# Redesigning a minibinder for the protein AW729_06675, one step at a time

The target was the UPF0305 protein AW729_06675 from unclassified *Methanosphaera*; the sequence shown may be only one domain of it.

Target sequence: MLTEGNLTYDQLKEILQEKADEIKLDDLYELSYLFNDDVKYLPDKYGEDYRKSIVQLMIKRYNLLKNDKKSYPGLVDKDEIAKINELLNREFEDKILNKFNIIIIYTGYFLKEPIHPSSSVFAGLKSISYDGENYYCPIKKHHVENENAICKYCIAKEV

The binder was a 71-residue minibinder, and every step descended from this version.

Starting binder sequence: GRLSKEEAIQANYRYLKKEEGVEASQVTIESAKYREDKAIWVIALRVKATGQEGPYAVSKHRKTYPYQLGF

Backbone model:
Amino acid sequence: MLTEGNLTYDQLKEILQEKADEIKLDDLYELSYLFNDDVKYLPDKYGEDYRKSIVQLMIKRYNLLKNDKKSYPGLVDKDEIAKINELLNREFEDKILNKFNIIIIYTGYFLKEPIHPSSSVFAGLKSISYDGENYYCPIKKHHVENENAICKYCIAKEV
Amino acid sequence: GRLSKEEAIQANYRYLKKEEGVEASQVTIESAKYREDKAIWVIALRVKATGQEGPYAVSKHRKTYPYQLGF
Repeated sequence: MLTEGNLTYDQLKEILQEKADEIKLDDLYELSYLFNDDVKYLPDKYGEDYRKSIVQLMIKRYNLLKNDKKSYPGLVDKDEIAKINELLNREFEDKILNKFNIIIIYTGYFLKEPIHPSSSVFAGLKSISYDGENYYCPIKKHHVENENAICKYCIAKEV
Repeated sequence: GRLSKEEAIQANYRYLKKEEGVEASQVTIESAKYREDKAIWVIALRVKATGQEGPYAVSKHRKTYPYQLGF
């Protein structure tokens, strides 16, 4: 729960690191099954490879967060504090995300990367693009109105 | 109500023609499975010229969009 007052990015990072320290080996084991219910509607090999790539990236980012020693100047904007608090307090259908929502925050506000792997190939052989300033996601427009989707927390723009 | 499998596949064909310029004759349906908890069909398919193109979701209103894990 973050104050709407003067929150620095350094303070936010420390809060995320504190929450990351509460994650146990059993939680990481449970994370390895992320989206397992979703993938059973796909041909086994295709879906499982993609699911694994998402899990691997989340674990990589978790380790980056825990080990992040960089300094991040500036204040978090009040509108962004509200969005971060909403994300930290929401209940996901996939409950393991309740503990790993910190990785979504870290990804967008510190790594400044899209949530999906950069190597993702979406339906229609489409992928995330980068023009030197912004990332663009070819599927985001289809999911921004979905209450359960995480796309609204992603820095990639709609195309 | 719930679309039939064939109705969902036809909606997917219309999407591919409109958005990708792909004719149904170029498409092989690999699987079509109904997902009850989201009320959608999930369709995996291949396009002859390009290979794997799916998966797609088709809603009960015939809206077709990329199927993504966690959505």

Every structure and every binding outcome here was computed, not measured at the bench.

## The site and the rules

The binder sat on a surface built from target helices and loops. One patch centred on the target's Asp38, Tyr41, Tyr46 and Tyr50. A second was the loop from Ala123 to Lys126. A third held Ile139, His142 and His143, with Asn148 to Ile150 close by. The surface was therefore mixed: aromatic rings, greasy side chains, a few charges and exposed backbone.

On the binder, a helix carried Glu20, the strands supplied residues such as Lys33, Arg35, Val42, Pro55, Tyr56 and Tyr65, and the tail from Tyr67 to Phe71 lay along the target.

At each step, one or two substitutions were made in the best design so far, which I'll call the parent. A variant replaced the parent only if it was predicted to bind better.

## Step 1: K60R

The first substitution, K60R, fell in a binder loop, where Lys60 had no steady contact with the target. K60R, applied to this binder, was predicted to yield a binder equivalent to the parent, which was kept. Arg60 touched nothing on the target either. The likely reason is that one positive side chain replaced another away from the interface.

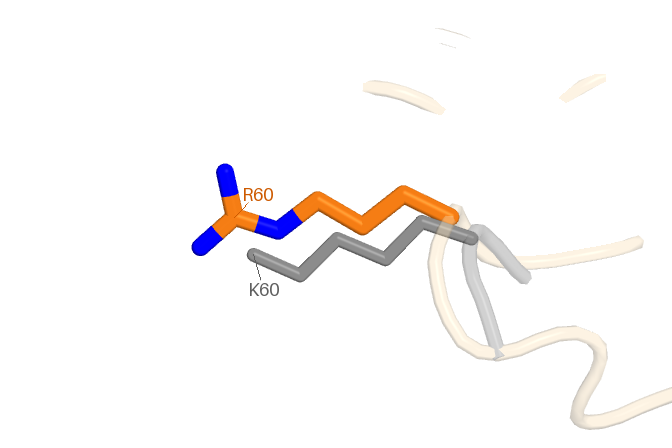
K60R, with the old side chain in gray and the new one in orange; no target residue (these are drawn in blue) is close enough to appear. The close-ups each come from a single predicted structure, whose polar contacts are dashed; the text counts only contacts that most of the models share.

## Step 2: G70V + F71V

These substitutions changed the last two residues of the binder. The backbone of Gly70 hydrogen-bonded to the target's Asp38, while Phe71 packed against His116, His143, Ala149, Ile150 and Cys151. It was G70V + F71V that was being evaluated, and the resulting binder was predicted to be far looser than the parent, which stayed in place. The model gave no dependable placement for the new tail, so its contacts can't be read. Losing the broad aromatic ring may have mattered, but the pair doesn't separate that from the change at Gly70.

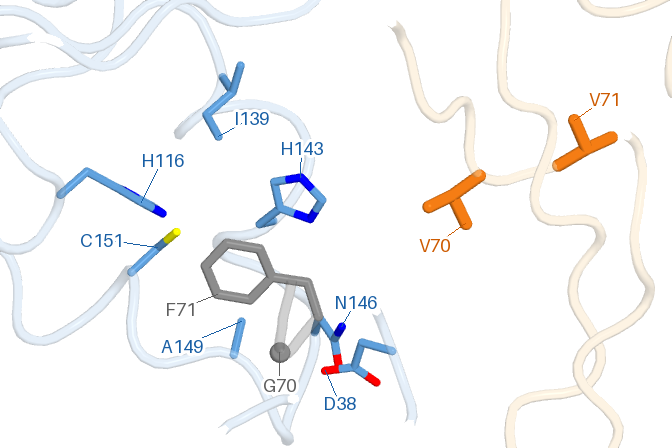
G70V + F71V laid onto the earlier design's pose, with target residues Asp38, His116, Ile139, His143, Asn146, Ala149 and Cys151.

## Step 3: Q68L

Gln68, in the binder's tail, hydrogen-bonded to the target's Tyr50 and packed on Phe122 and Ile139. Here it became leucine. Q68L was predicted to yield a binder that, compared to the parent, gripped the target just as firmly, so the parent was unchanged. Leu68 packed on Ile139 and His143 without the hydrogen bond. Greasy contact probably made up for the lost polar one.

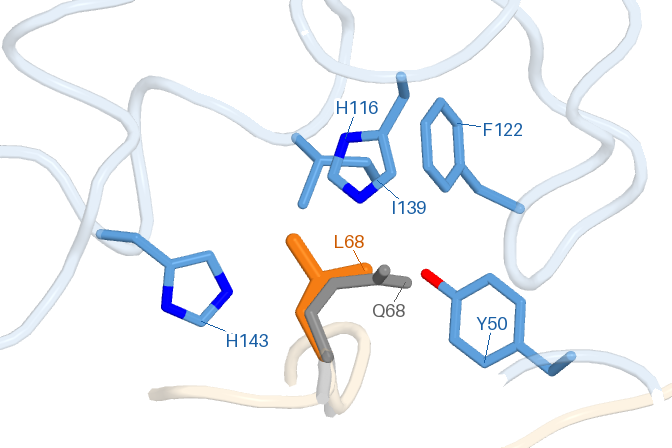
Q68L, with target residues Tyr50, His116, Phe122, Ile139 and His143.

## Step 4: Q68E + L69I

Gln68 was changed again, this time together with its neighbour. Leu69 was packed among the target's Phe35, Asp38, Val39, Tyr50 and Arg51. As a result of Q68E + L69I, affinity toward the target was predicted to be neither gained nor lost, and the parent stood. Glu68 hydrogen-bonded to Tyr50 and His116. Ile69 kept most of its predecessor's contacts, exchanging Val39 for Ile54, plausibly because isoleucine is as greasy as leucine and similar in size.

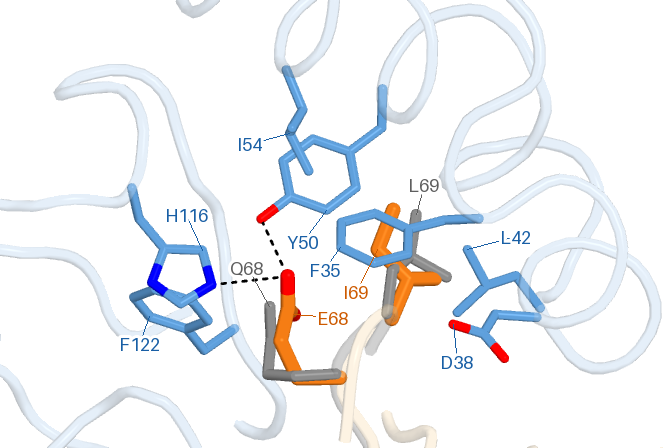
Q68E + L69I, with target residues Phe35, Asp38, Leu42, Tyr50, Ile54, His116 and Phe122.

## Step 5: E23T + Y65R

Glu23 sat in a loop without steady target contact. Tyr65, on the last strand, packed on the target's His142 and His143. E23T + Y65R, applied to this binder, was predicted to yield a far tighter binder of the target, and it became the new parent. Thr23 still touched nothing. Arg65 packed on His142 and hydrogen-bonded to His143, while the binder's Tyr15 now hydrogen-bonded to His142 and packed on it. Glu20 gave up its salt bridge with Lys126 but stayed packed against it. The contacts point toward Arg65, a long polar side chain suited to a histidine pair, though the two substitutions were never tested apart.

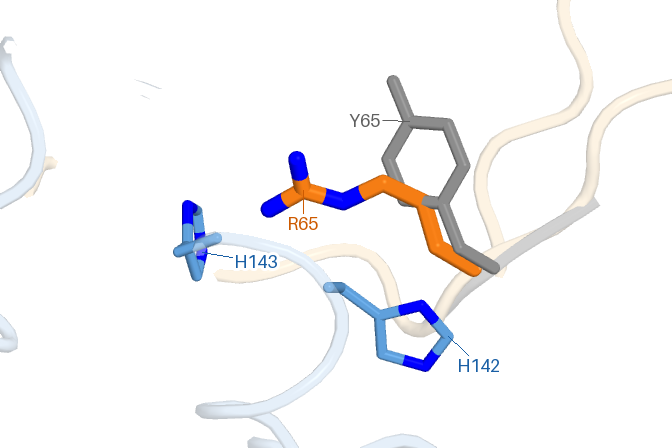
Y65R, with target residues His142 and His143.

## Step 6: R35M + G54A

Arg35, on the first strand, packed on the target's Asp38 and Tyr41 and formed a salt bridge with Asp38. Gly54, on the third strand, made only slight contact with Tyr46, Gly124 and Leu125. It was R35M + G54A that was being evaluated, and the resulting binder was predicted to be as tight as the parent, which was retained. Met35 kept Tyr41 but lost the salt bridge, and Ala54 packed on Gly124 and Leu125. Perhaps the added greasy contact offset the lost charge pairing; the pair can't settle it.

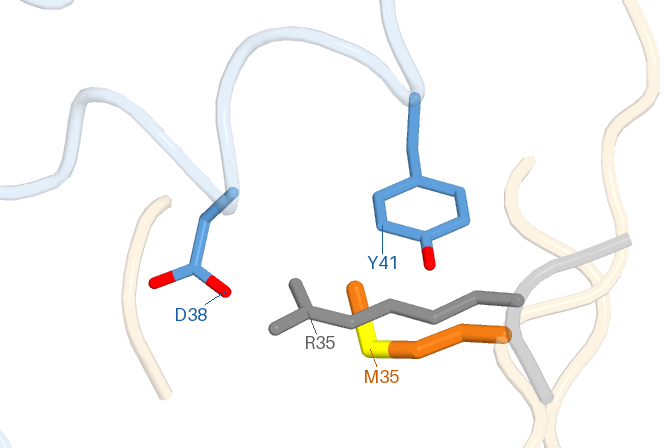
R35M, with target residues Asp38 and Tyr41.

## Step 7: P66D

Pro66, beside Arg65, packed on the target's Ala123, Gly124, Ile139 and His142. The substitution put an aspartate there. P66D was predicted to yield a binder that, compared to the parent, gripped the target far less firmly, and the parent was kept. Asp66 did form hydrogen bonds to His142 and His143, but of the old packing only Ile139 remained. A short, charged side chain is probably a poor replacement for a greasy one beside alanine and isoleucine.

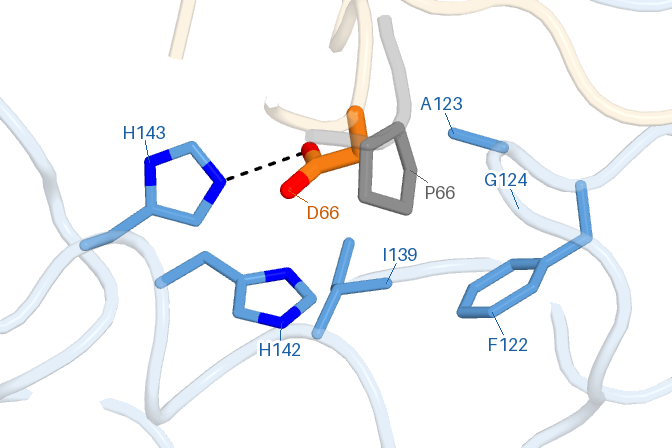
P66D, with target residues Phe122, Ala123, Gly124, Ile139, His142 and His143.

## Step 8: P55A

Pro55, on the third strand, packed on the target's Leu42, Tyr46 and Gly124. Alanine took its place. As a result of P55A, affinity toward the target was predicted to be plainly gained, and this variant became the parent, carrying E23T and Y65R with it. Ala55 packed only on Tyr46, but its backbone now hydrogen-bonded with the backbone of Ala123. Proline's backbone is restricted in its hydrogen bonding, so removing it likely allowed this strand to pair with the target loop.

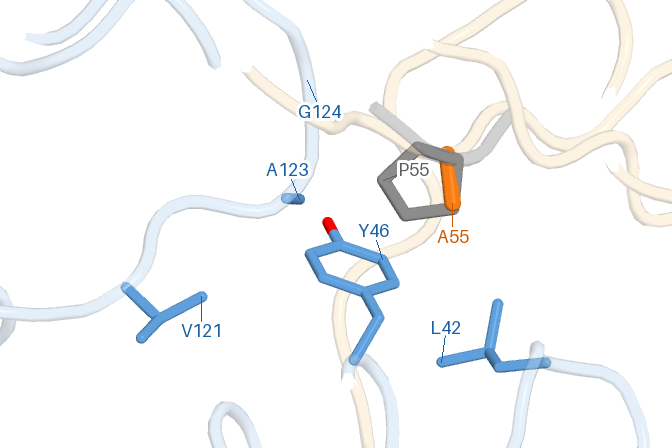
P55A, with target residues Leu42, Tyr46, Val121, Ala123 and Gly124.

## Step 9: E53D

Glu53, two positions earlier on the same strand, packed on the target's Tyr46. The substitution shortened it while keeping its charge. E53D, applied to this binder, was predicted to yield a binder equivalent to the parent, which carried on. Asp53 packed on Tyr46 as well, which probably explains the small effect.

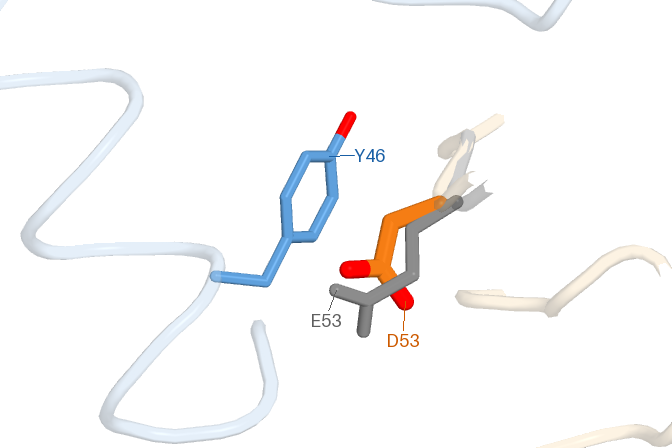
E53D, with target residue Tyr46.

## Step 10: V42L + A55F

Val42, on the second strand, packed on the target's Tyr41. Ala55 packed on Tyr46 and held its backbone pairing with Ala123. Both were replaced by larger side chains. It was V42L + A55F that was being evaluated, and the resulting binder was predicted to be far looser than the parent, which remained. The binder's new Leu42 still met Tyr41, and Phe55 kept the backbone pairing while adding the target's Leu42. Elsewhere, however, Glu20 lost its backbone hydrogen bond to Lys126, and Arg35 and Arg65 lost packing. The extra bulk may have disturbed these neighbours, but the pair doesn't say which substitution did so.

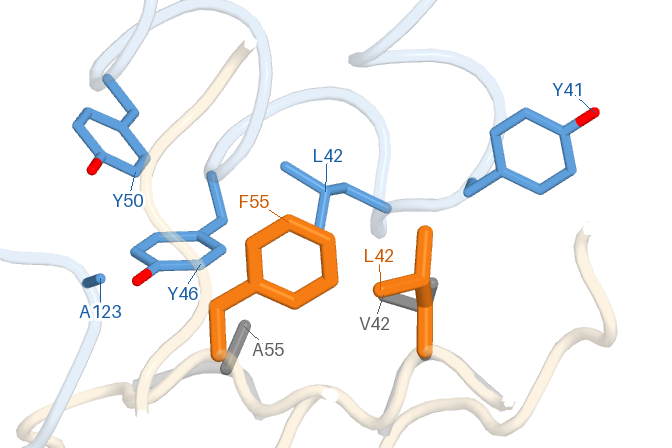
V42L + A55F, with target residues Tyr41, Leu42, Tyr46, Tyr50 and Ala123.

## Step 11: Q52D + Y56Q

Gln52 and Tyr56, both on the third strand, each used a side chain to hydrogen-bond to the backbone of the target's Leu125. Both also packed there, Tyr56 reaching Gly124 too. Q52D + Y56Q was predicted to yield a binder that, compared to the parent, gripped the target far less firmly, so the parent stayed. No trustworthy pose emerged, leaving the new contacts unknown. The pair swapped a neutral side chain for a charged one and removed an aromatic ring; either could have contributed.

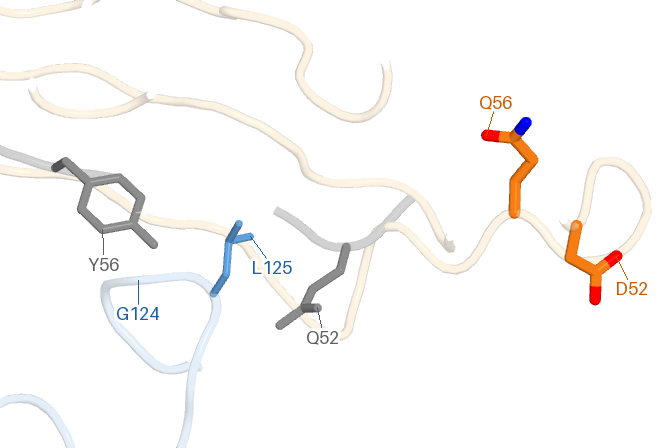
Q52D + Y56Q laid onto the earlier design's pose, with target residues Gly124 and Leu125.

## Step 12: Q68N

In the current parent, Gln68 hydrogen-bonded to the target's His143. The substitution kept the amide but shortened the side chain. As a result of Q68N, affinity toward the target was predicted to be neither gained nor lost, and the parent was unchanged. Asn68 held the bond to His143 and packed on Ile139, in keeping with its similar polarity.

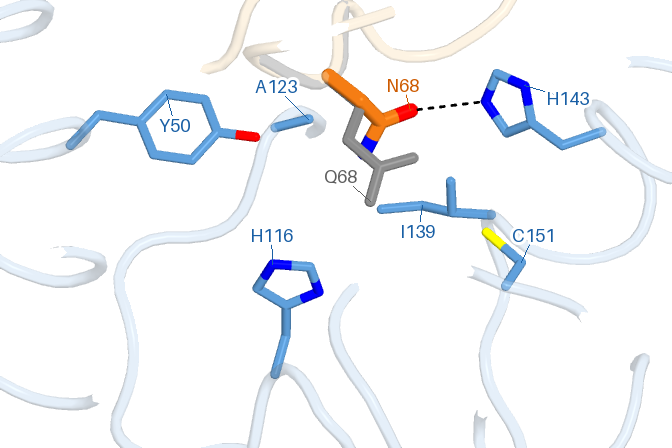
Q68N, with target residues Tyr50, His116, Ala123, Ile139, His143 and Cys151.

## Step 13: A44F + G54A

Ala44, on the second strand, packed on the target's Pro43. Gly54 made only light contact with the target. A44F + G54A, applied to this binder, was predicted to yield a binder equivalent to the parent, which was retained. Phe44 packed on Pro43 and Tyr46, and Ala54 on Gly124 and Leu125. Against that, Lys33 lost its hydrogen bond to the backbone of Lys40, and Leu45 its packing on Leu125. Gains and losses may simply have balanced.

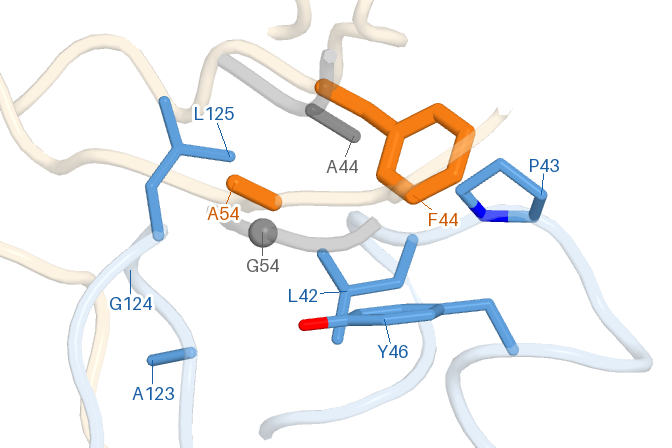
A44F + G54A, with target residues Leu42, Pro43, Tyr46, Ala123, Gly124 and Leu125.

## Step 14: E20F

Glu20, on the helix, packed on the target's Lys126 and hydrogen-bonded to it through its backbone. The substitution replaced its negative charge with an aromatic ring. It was E20F that was being evaluated, and the resulting binder was predicted to be plainly looser than the parent, which held its place. Phe20 still packed on Lys126, but the backbone hydrogen bond was gone. An uncharged ring also can't offer the attraction that glutamate has for a positive lysine, a likely part of the cost.

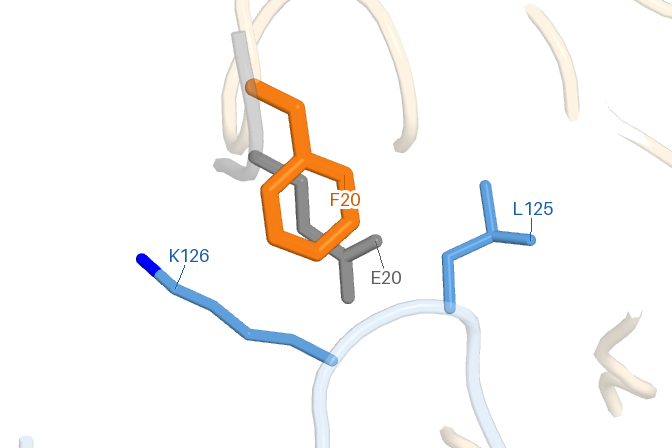
E20F, with target residues Leu125 and Lys126.

## Step 15: V22I + V42L

Val22, in a loop, only grazed the target's Leu125, while Val42 packed on Tyr41. Each was exchanged for a slightly larger greasy residue. V22I + V42L was predicted to yield a binder that, compared to the parent, gripped the target less firmly, a plain loss, and the parent went forward. Ile22 packed on Leu125 and the binder's Leu42 on Tyr41, yet Lys33 lost its hydrogen bond to the backbone of Lys40. Added bulk may have shifted the strands, though neither substitution can be singled out.

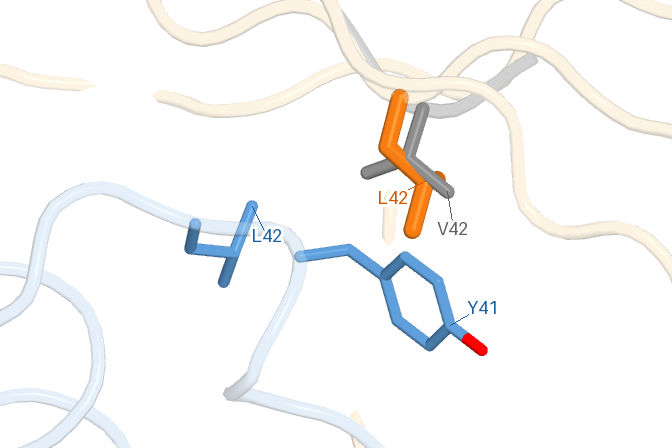
V42L, with target residues Tyr41 and Leu42.

## Step 16: Q68V

Gln68, hydrogen-bonded to the target's His143, was exchanged for valine. As a result of Q68V, affinity toward the target was predicted to be neither gained nor lost, and the parent stood. Val68 packed on Ile139 instead. Here too, greasy contact seems to have compensated for a lost hydrogen bond.

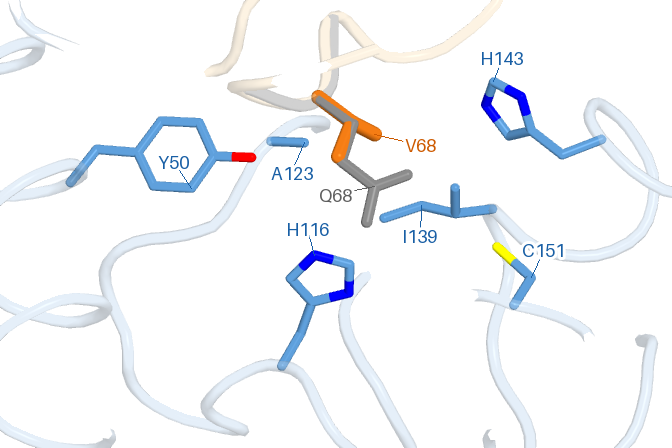
Q68V, with target residues Tyr50, His116, Ala123, Ile139, His143 and Cys151.

## Step 17: P66N

Pro66, packed on the target's Ala123, Ile139 and His142, was replaced by asparagine, which is polar but uncharged. P66N, applied to this binder, was predicted to yield a plainly looser binder of the target, so the parent was kept. Asn66 packed on Ile139 alone, and the backbone of Gly70 lost its hydrogen bond to Asp38. Since aspartate had also fared badly here, charge can't be the whole story; lost greasy packing fits both results.

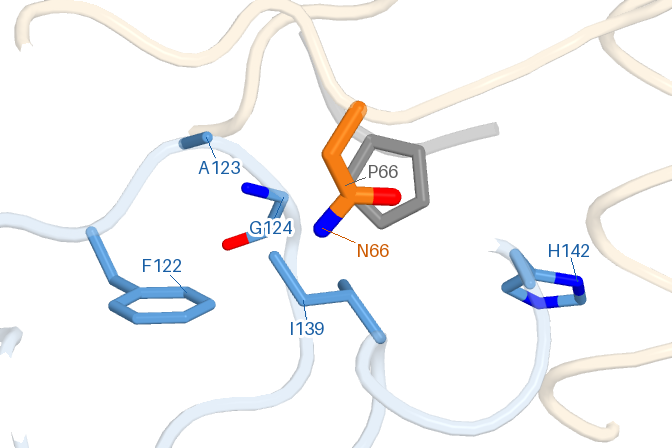
P66N, with target residues Phe122, Ala123, Gly124, Ile139 and His142.

## Step 18: R65K + F71L

Arg65 packed on the target's His142 and His143, and Phe71 on Asn148, Ala149 and Ile150. It was R65K + F71L that was being evaluated, and the resulting binder was predicted to be as tight as the parent, which remained. Lys65 packed on both histidines, as might be expected of another long, positive side chain. Leu71 made only slight contact with Ala149, so the contacts don't fully explain why nothing was lost.

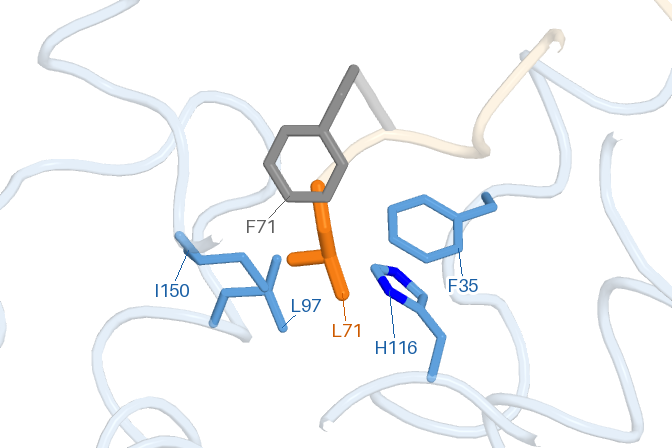
F71L, with the old binder laid onto the new pose and target residues Phe35, Leu97, His116 and Ile150.

## Step 19: V42W

Val42, packed on the target's Tyr41, was exchanged for tryptophan, with no second substitution. V42W was predicted to yield a binder that, compared to the parent, gripped the target far less firmly, and the parent was kept. Trp42 packed on both Asp38 and Tyr41. Meanwhile Arg35 lost its packing on Asp38, Tyr67 its hydrogen bond to the backbone of Asp38, and Glu20 its backbone hydrogen bond to Lys126. The large ring probably gained its contact at the neighbours' expense.

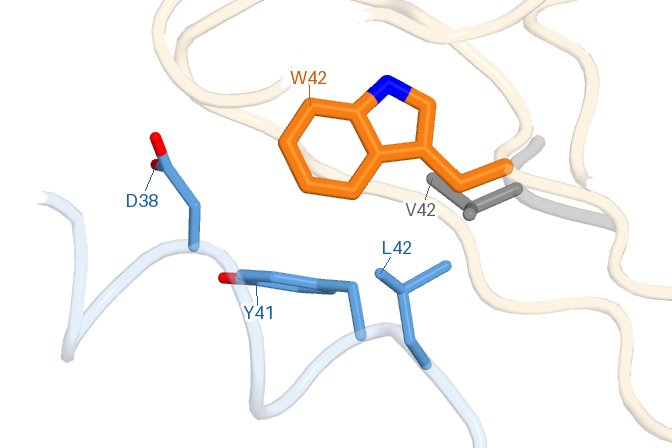
V42W, with target residues Asp38, Tyr41 and Leu42.

## The final design

The best design overall was the parent from step 8, the starting binder with E23T, Y65R and P55A. It was predicted to bind far more tightly than the start.

Final binder sequence: GRLSKEEAIQANYRYLKKEEGVTASQVTIESAKYREDKAIWVIALRVKATGQEGAYAVSKHRKTRPYQLGF

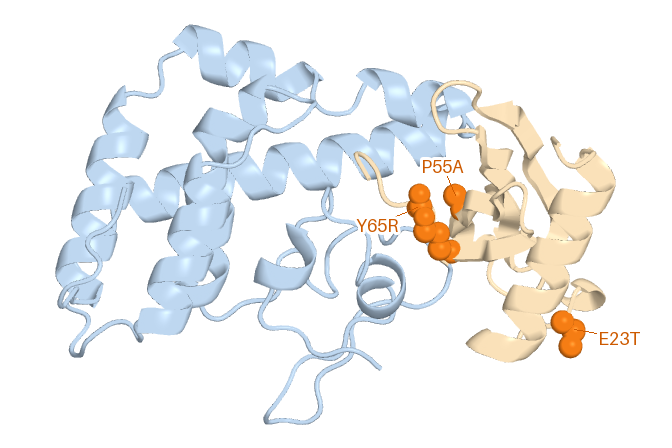
The whole final complex, with the target in pale blue, the binder in pale orange and the side chains that differ from the start as orange spheres.

## What this target wants from a binder

Facing the target's His142 and His143, the predictions favor a long, positive side chain at position 65. Arginine arrived with the largest gain, though alongside E23T, and lysine held level alongside F71L. Next door, position 66 should stay proline: both polar replacements were predicted to weaken binding.

Against the Ala123 to Lys126 loop, the predictions favor a small residue at position 55 whose backbone can pair with Ala123. Alanine did better than proline, and phenylalanine appeared only in a poor pair. Glutamate suits position 20, near Lys126. Gln52 and Tyr56 are best left together, since changing both was predicted to be very costly, with the blame unassigned.

At Tyr41, position 42 favors compact valine. Tryptophan alone was predicted to do great harm, and leucine appeared only in pairs that lost ground. More contact at one residue did not guarantee better binding.

The tail needs care. Changing Gly70 and Phe71 together to valine was predicted to be very damaging, yet leucine at 71 was tolerated alongside R65K, so an aromatic ring there may not be essential. Position 68 is forgiving, accepting polar, charged and greasy side chains alike. Position 53 accepted a shorter acid, and positions 35, 44 and 54 accepted the paired changes tried. These are places to adjust other properties, while the strand pairing, the proline and the compact valine are the features to protect.